The target is a DUF4398 domain-containing protein from a Bacteroidales bacterium.

Target sequence: MKRFILMITFVIIASTAASAQDDYAKRKAEGYIREAESYQSKADSYRREAQSYLNDAARYLREMEYYKDRNDLGRAQTQQKYADQAFENCRTKLRYAAEYEDKAAQYLRWAADALRK

Starting minibinder sequence: MDRDSLRDRIRRLFASGDPADLSRAFAVLKEAVANFDQIPTRELIGALDAYLAFQDRLRRRRRR

Co-folded model of the target and the binder:
């Protein structure tokens, strides 16, 4: 699910719950919305870690090009290795973020279901 | 407008097998860094999968 669409979905469901006349359905949906917000916050934290690793990889690739231009192939290979390690770490954090995004989406679906009653 | 995913762009760059295509992959990487907050998580994962798969292929070729 695209990040922009997820944000719009949060707003629509929260607004629908806020205007609901059935107090039981409203409270149930608001509980699910709070859970979704918690999981999304965890996903955002993992995305920030991944962003840091992606920035590291970009720096290592710049250093690799610098040494390659100077014909220092040993140091260029070392920088490439560091970039690949940073890319792997970035991917690991993004996979955690995706897992938490999936949980946030599930709780939003439960909130929507609670409001349809 | 260009609606290709980052994964597909990286795969096309490495499909040629030309080592000079790393410079073009760096341009795609720079775009991802600059626009990180706007890119879906799974699109970033797909791009990284494509890049790391290519690097694994290069490492295996060097170990013959």
């Amino acid at each position: 699910m695209k990040r922009f669409i997820l944000m719009i979905t949060f707003v629509i469901i929260a607004s629908t719950a806020a205007s609901a006349q059935d107090d039981y359905a409203k409270r149930k949906a608001e509980g699910y919305i709070r859970e979704a917000e918690s999981y999304q916050s965890k996903a955002d934290s993992y995305r920030r870690e991944a962003q840091s690793y992606l920035n590291d990889a970009a720096r290592y690739l710049r250093e690799m090009e610098y040494y390659k231009d100077r014909n220092d192939l040993g140091r260029a290979q070392t920088q490439q290795k560091y970039a690949d390690q940073a890319f792997e770490n970035c991917r690991t954090k993004l996979r955690y973020a995706a897992e938490y995004e999936d949980k946030a989406a599930q709780y939003l679906r439960w909130a929507a279901d609670a409001l349809r009653k | 407008m260009d609606r290709d995913s980052l994964r597909d762009r990286i795969r096309r760059l490495f499909a040629s097998g030309d080592p000079a295509d790393l410079s073009r992959a760096f341009a795609v990487l720079k775009e991802a860094v600059a626009n990180f907050d706007q890119i879906p998580t799974r699109e970033l994962i797909g791009a990284l999968d494509a890049y790391l798969a290519f690097q694994d292929r290069l490492r295996r070729r060097r170990r013959r």

Every structure and binding outcome here is a prediction from a modeled interface, not a measurement.

The binder's loop residue P40 rests against the target's K2. Does the swap P40E make a better binder?

No, predicted binding is about the same, so the starting design remains the parent sequence. E40 packs against the target's K2 and R3 and hydrogen-bonds to their backbone, while the binder's T41 picks up target A97. These extra contacts apparently add little.

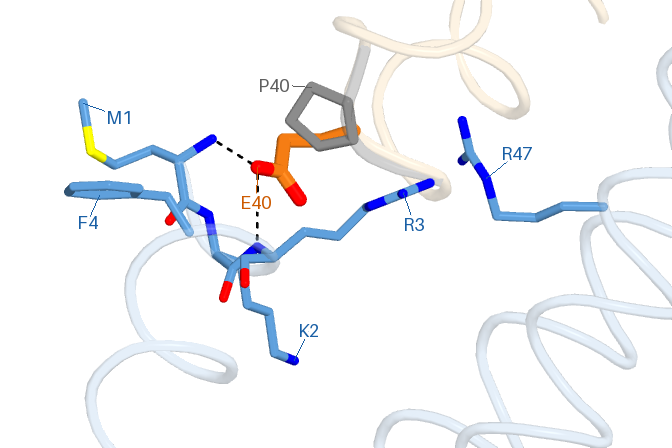
P40E beside target K2 and R3, with the old side chain in gray, the new one in orange and target residues in blue. These views use one predicted model apiece and draw its polar contacts as dashes; the description keeps to bonds found in a majority of the models.

On binder helix 2, F36 packs against target R47, A50, Q51 and L54, and its backbone hydrogen-bonds to R47. On helix 3, R42 touches target A98 and forms a salt bridge with D102. F36H with R42M: keep or toss?

Toss; predicted binding is far worse. The variant has no reliable modeled placement, so its contacts are unknown. Histidine is more polar than phenylalanine and methionine cannot form a salt bridge, so either swap could be responsible.

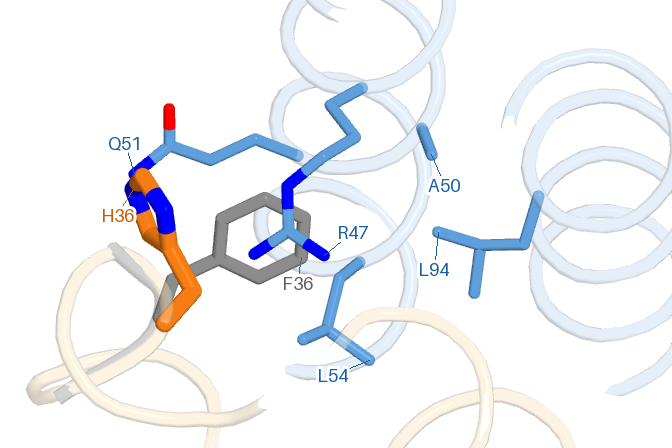
F36H laid onto the parent's pose, near target R47, A50, Q51 and L54.

R42K changes the binder's partner for target D102, and I45R replaces a helix 3 residue lying against target L94 and R95. Is this variant's binding stronger or weaker?

Much weaker, by prediction, and no dependable bound arrangement emerges. Lysine preserves the charge at position 42, so suspicion falls more on I45R, which puts a positive charge by the target's nonpolar L94 and positive R95. Neither swap is tested alone, however.

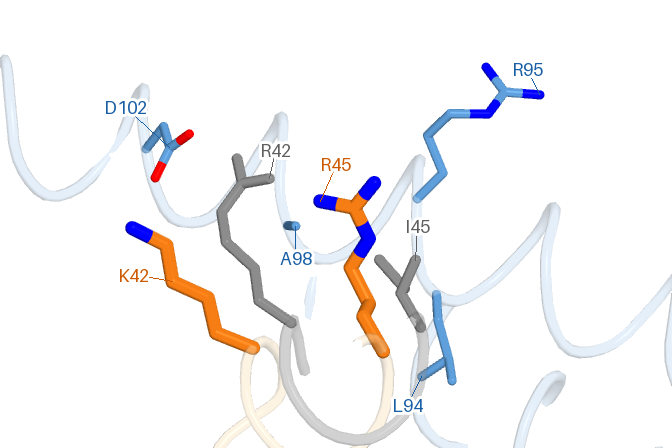
I45R and R42K with target L94, R95, A98 and D102.

On binder helix 3, T41 hydrogen-bonds to target R47 and E101 and touches L94 and A98, while L48 sits against target F87, C90 and R91. Do T41L and L48E improve the binder?

No, they make it far worse in the prediction, leaving its position on the target uncertain. Leucine lacks threonine's hydrogen-bonding hydroxyl, and glutamate brings a charge to a largely nonpolar patch. Either could account for the loss.

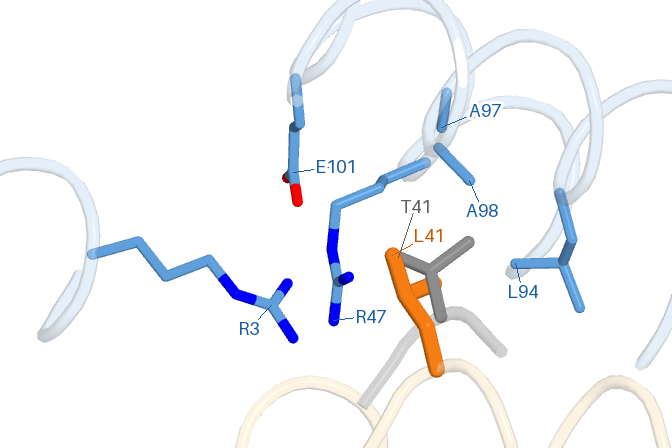
T41L among target R47, L94, A98 and E101.

Y51, on binder helix 3, leans on target F87 and hydrogen-bonds to Q80 and D84. Is Y51E one to keep or toss?

Toss; computed binding falls sharply. E51 still touches target F87, but the hydrogen bonds are gone and its negative charge sits near that of D84. Binder L29 also loses target L54 and A58, and binder P40 loses target K2. Charge repulsion and the missing ring probably both contribute.

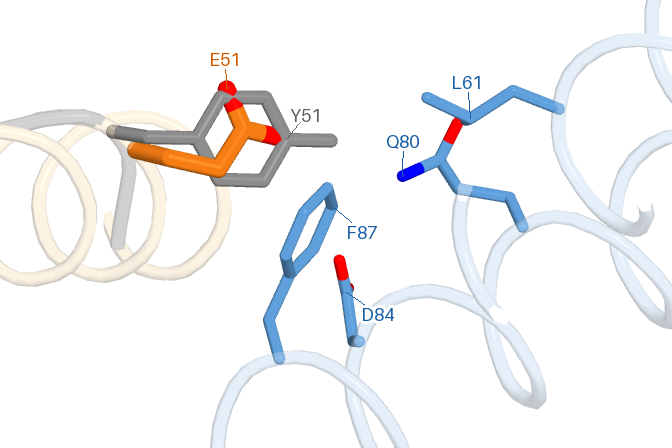
Y51E with target Q80, D84 and F87.

The binder's loop residue I39 hydrogen-bonds to target R47 through its backbone. Which word fits binding after I39L, stronger or weaker?

Neither; it is predicted to be about equal, and the parent sequence stays. L39 makes the same bond, as one might expect of a backbone contact. Binder Y51 loses its hydrogen bond to target Q80 at no evident cost.

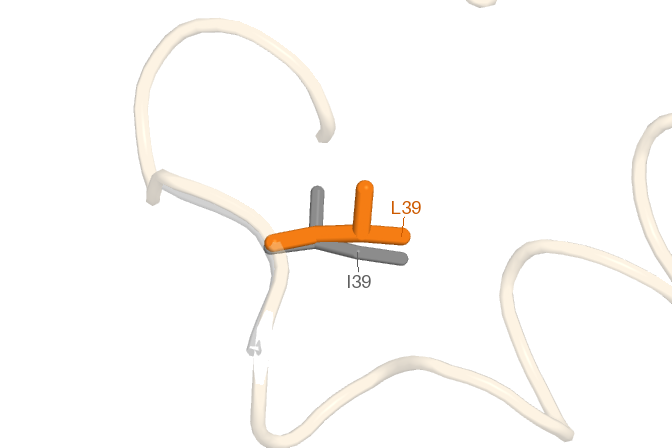
I39L, with no target residue close enough to be drawn.

On binder helix 2, F26 packs against target L61 and E65, while K30 has no lasting contact. Do F26R and K30L make a better binder?

Yes, predicted binding improves, and this variant becomes the parent sequence. R26 lies against target L61 and M64, and L30 reaches target A58. Binder Q55 gains a hydrogen bond to target D84, although binder L29 lets go of target L54 and A58, and binder Y51 of target Q80. Leucine plausibly suits the nonpolar surface around A58 better than lysine, but the credit cannot be divided between the swaps.

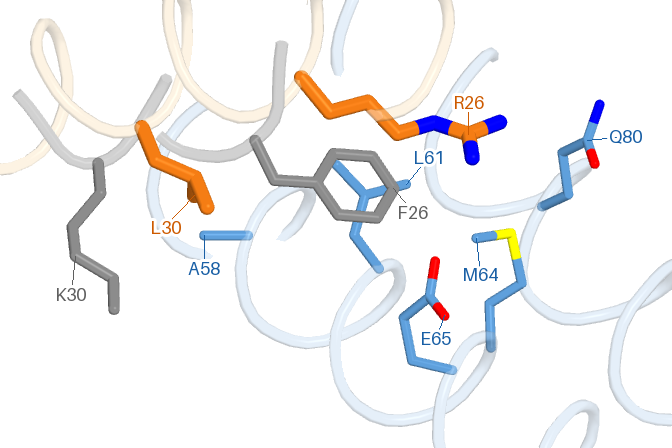
F26R and K30L with target A58, L61, M64 and E65.

R59, on binder helix 3, now only grazes target D84. R59I: keep or toss, binding-wise?

Either; computed binding is essentially unaffected, so the parent sequence retains R59. I59 makes no lasting contact, and binder L52 slips off target F87. Position 59 seems to contribute little in this design.

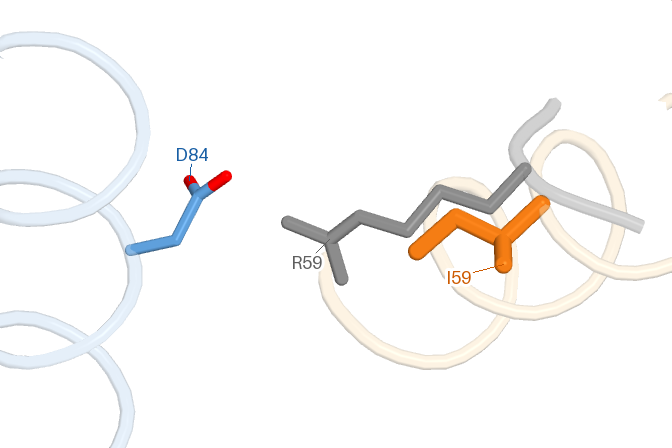
R59I near target D84.

L52, also on binder helix 3, nestles against target F87, E88 and R91. Is the L52F variant's binding stronger or weaker?

Stronger, in the prediction, and F52 joins the parent sequence. It touches the same target residues, so the contacts alone do not explain the gain. The broader ring may fit more fully against target F87 and the nonpolar stems of E88 and R91.

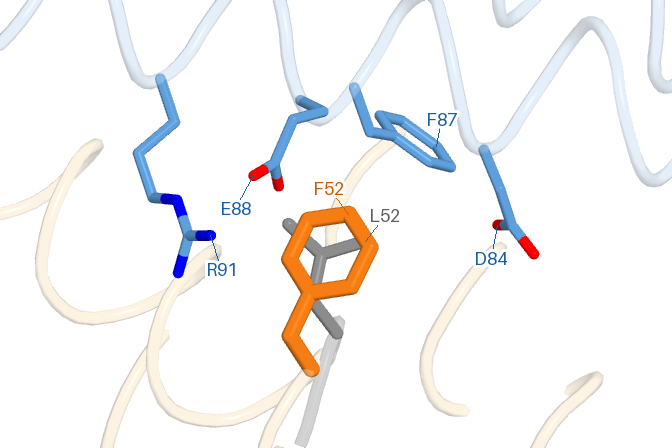
L52F with target D84, F87, E88 and R91.

V33, on binder helix 2, touches target L54, and binder L48 packs against target F87, C90 and R91. Do V33A and L48K improve the binder?

No, it is predicted to be worse, and both swaps are dropped. A33 and K48 keep the same partners, while binder R26 trades a contact with target Q80 for one with F87. Alanine may cover L54 less well, and lysine may be poorly tolerated in a nonpolar patch beside the target's positive R91.

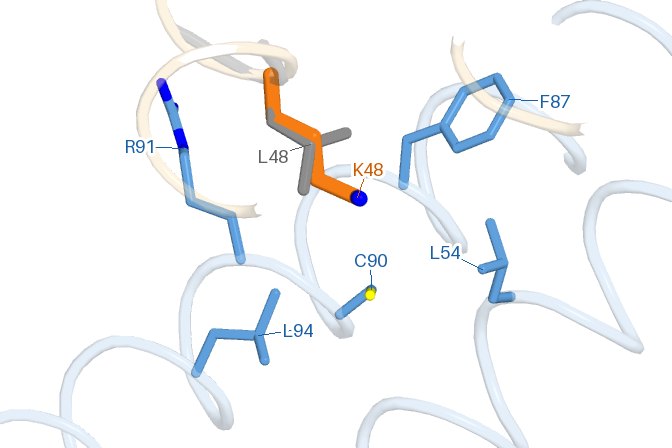
L48K among target F87, C90, R91 and L94.

The binder's loop residue S5 has no regular target partner, while Q55 on helix 3 hydrogen-bonds to target D84. S5D with Q55R: keep or toss?

Keep; modeled binding improves, and both enter the parent sequence. R55 forms a salt bridge with target D84, which binder F52 now touches too, while binder L48 loses target C90. D5 stays off the interface, so the new charge pair is the likelier cause, though no variant isolates it.

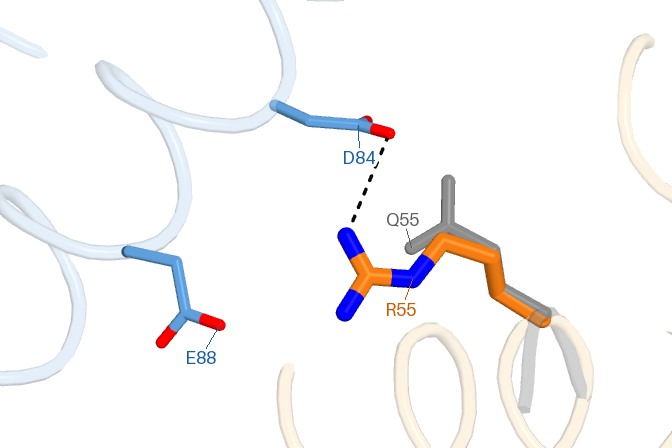
Q55R with target D84 and E88.

Neither R24 on binder helix 2 nor A50 on helix 3 is in steady touch with the target. With R24E and A50V, is binding stronger or weaker?

Neither; the prediction is about level, and the parent sequence is unchanged. E24 and V50 do not engage the target either, which is probably why even a charge reversal matters so little.

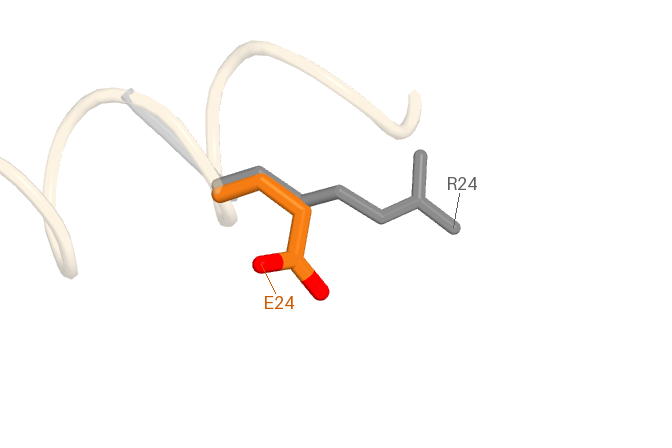
R24E, with no target residue near enough to show.

Binder F36 still covers target R47, A50, Q51 and L54, and binder F52 covers target D84, F87, E88 and R91. Do F36S and F52R make a better binder?

No, a far worse one by prediction. S36 keeps the backbone bond to target R47 and adds a hydrogen bond to Q51, but the packing disappears. R52 forms a salt bridge with target E88 while sitting close to the like-charged R91. The salt bridge from binder D49 to target R95 also goes, as does packing of binder L30 and Y51 against target F87 and D84, respectively. New polar bonds seem a poor substitute for the two rings.

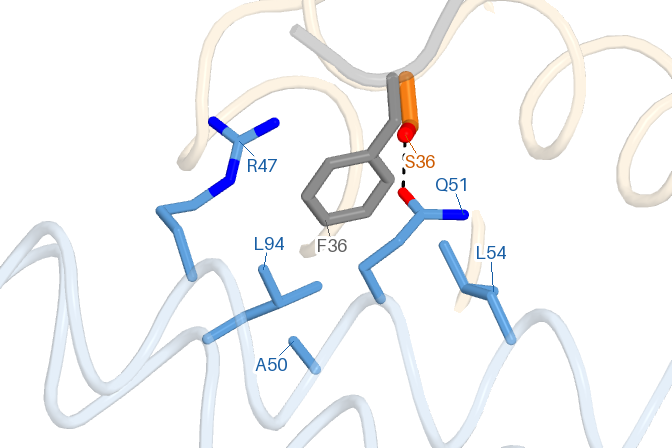
F36S with target R47, A50, Q51 and L54.

Binder I39 holds target R47 only by its backbone, and E43 on binder helix 3 has no consistent contact. Should I39F with E43K be kept or tossed?

Tossed; predicted binding worsens. F39 keeps the backbone bond and K43 finds no partner, so the contacts leave this decline unexplained.

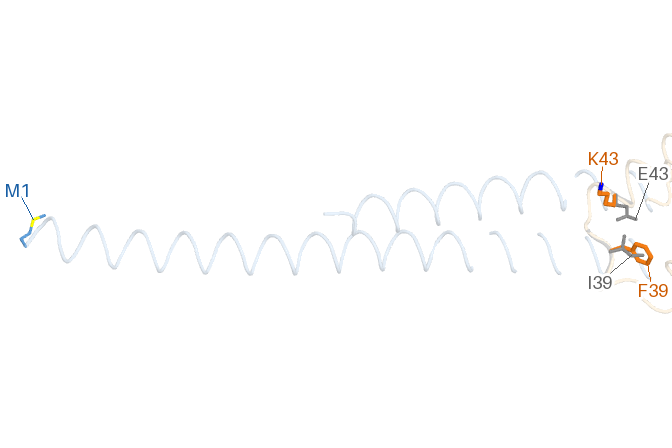
I39F and E43K with target M1.

F36Y adds a hydroxyl to the binder ring lying over target R47, A50, Q51 and L54, and E43D shortens a binder side chain with no target partner. Stronger binding or weaker?

Weaker, as modeled, so neither is carried forward. Y36 keeps most of the old contacts and adds hydrogen bonds to the backbone of target R47 and Q51, but no longer packs against A50. A preference for a wholly nonpolar ring would fit the histidine, serine and tyrosine variants alike, although each carries a second swap.

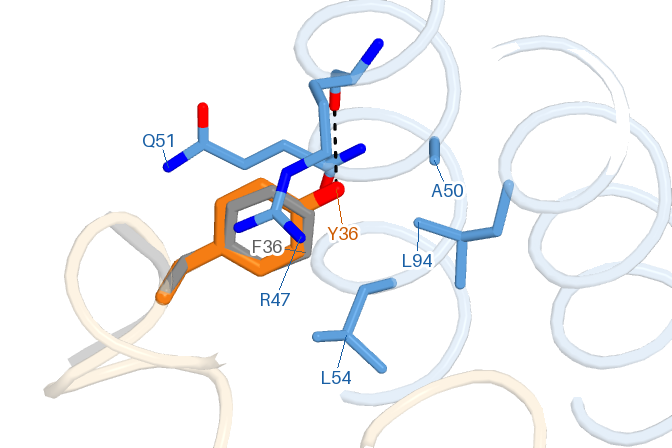
F36Y beside target R47, A50, Q51 and L54.

Q38, at the end of binder helix 2, just brushes target M1 and F4, while L44 on helix 3 rests on target L94. Do Q38P and L44F improve the binder?

No, predicted binding is far worse, and the parent sequence stands. P38 skims target R47, F44 reaches target L54 as well as L94, and binder I39 gains target Q51 and L54. Binder F36, however, loses its backbone bond to target R47 and its packing against R47 and A50. Proline may distort the turn, or the bulkier F44 may push F36 aside.

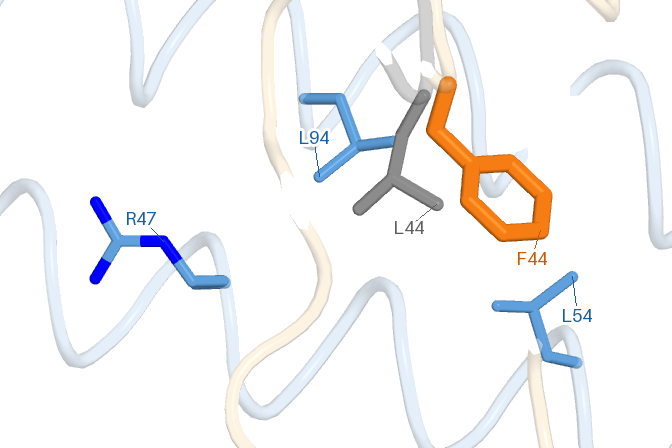
L44F with target R47, L54 and L94.

Which design comes out best overall?

It is the one carrying S5D, F26R, K30L, L52F and Q55R, which is predicted to bind far better than the start and has a confidently modeled interface.

Final sequence: MDRDDLRDRIRRLFASGDPADLSRARAVLLEAVANFDQIPTRELIGALDAYFAFRDRLRRRRRR

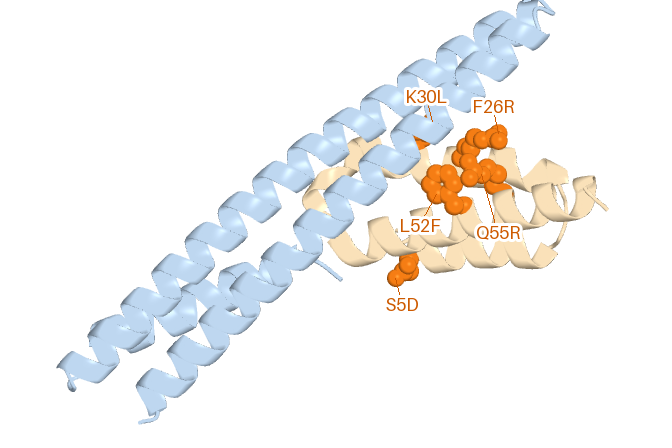
The final complex, with the target in pale blue, the binder in pale orange and the side chains that differ from the start as orange spheres.

What does this target want from a binder?

The predictions favor nonpolar packing along the target's helices. From binder helix 2, L29, L30, V33 and F36 cover target A50, L54, A58, L61 and F87. From helix 3, L44, I45, L48, Y51 and F52 cover the surface from target F87 to R95. Single swaps support tyrosine over glutamate at binder position 51 and phenylalanine over leucine at 52, while the case for F36, I45 and L48 comes from their contacts and from paired swaps.

Around that core, the predictions favor matched polar partners. Binder T41 hydrogen-bonds to target R47 and E101, and the binder backbone at 36 and 39 also holds R47. Binder R42 and R55 meet the target's acidic D102 and D84, and binder D49 meets its basic R91 and R95.

They disfavor a negative charge beside target D84, as well as variants that put charges at binder positions 45, 48 or 52, make position 36 more polar, or combine proline at 38 with extra bulk at 44. Added contacts alone do not assure better predicted binding, especially when existing packing is given up for them.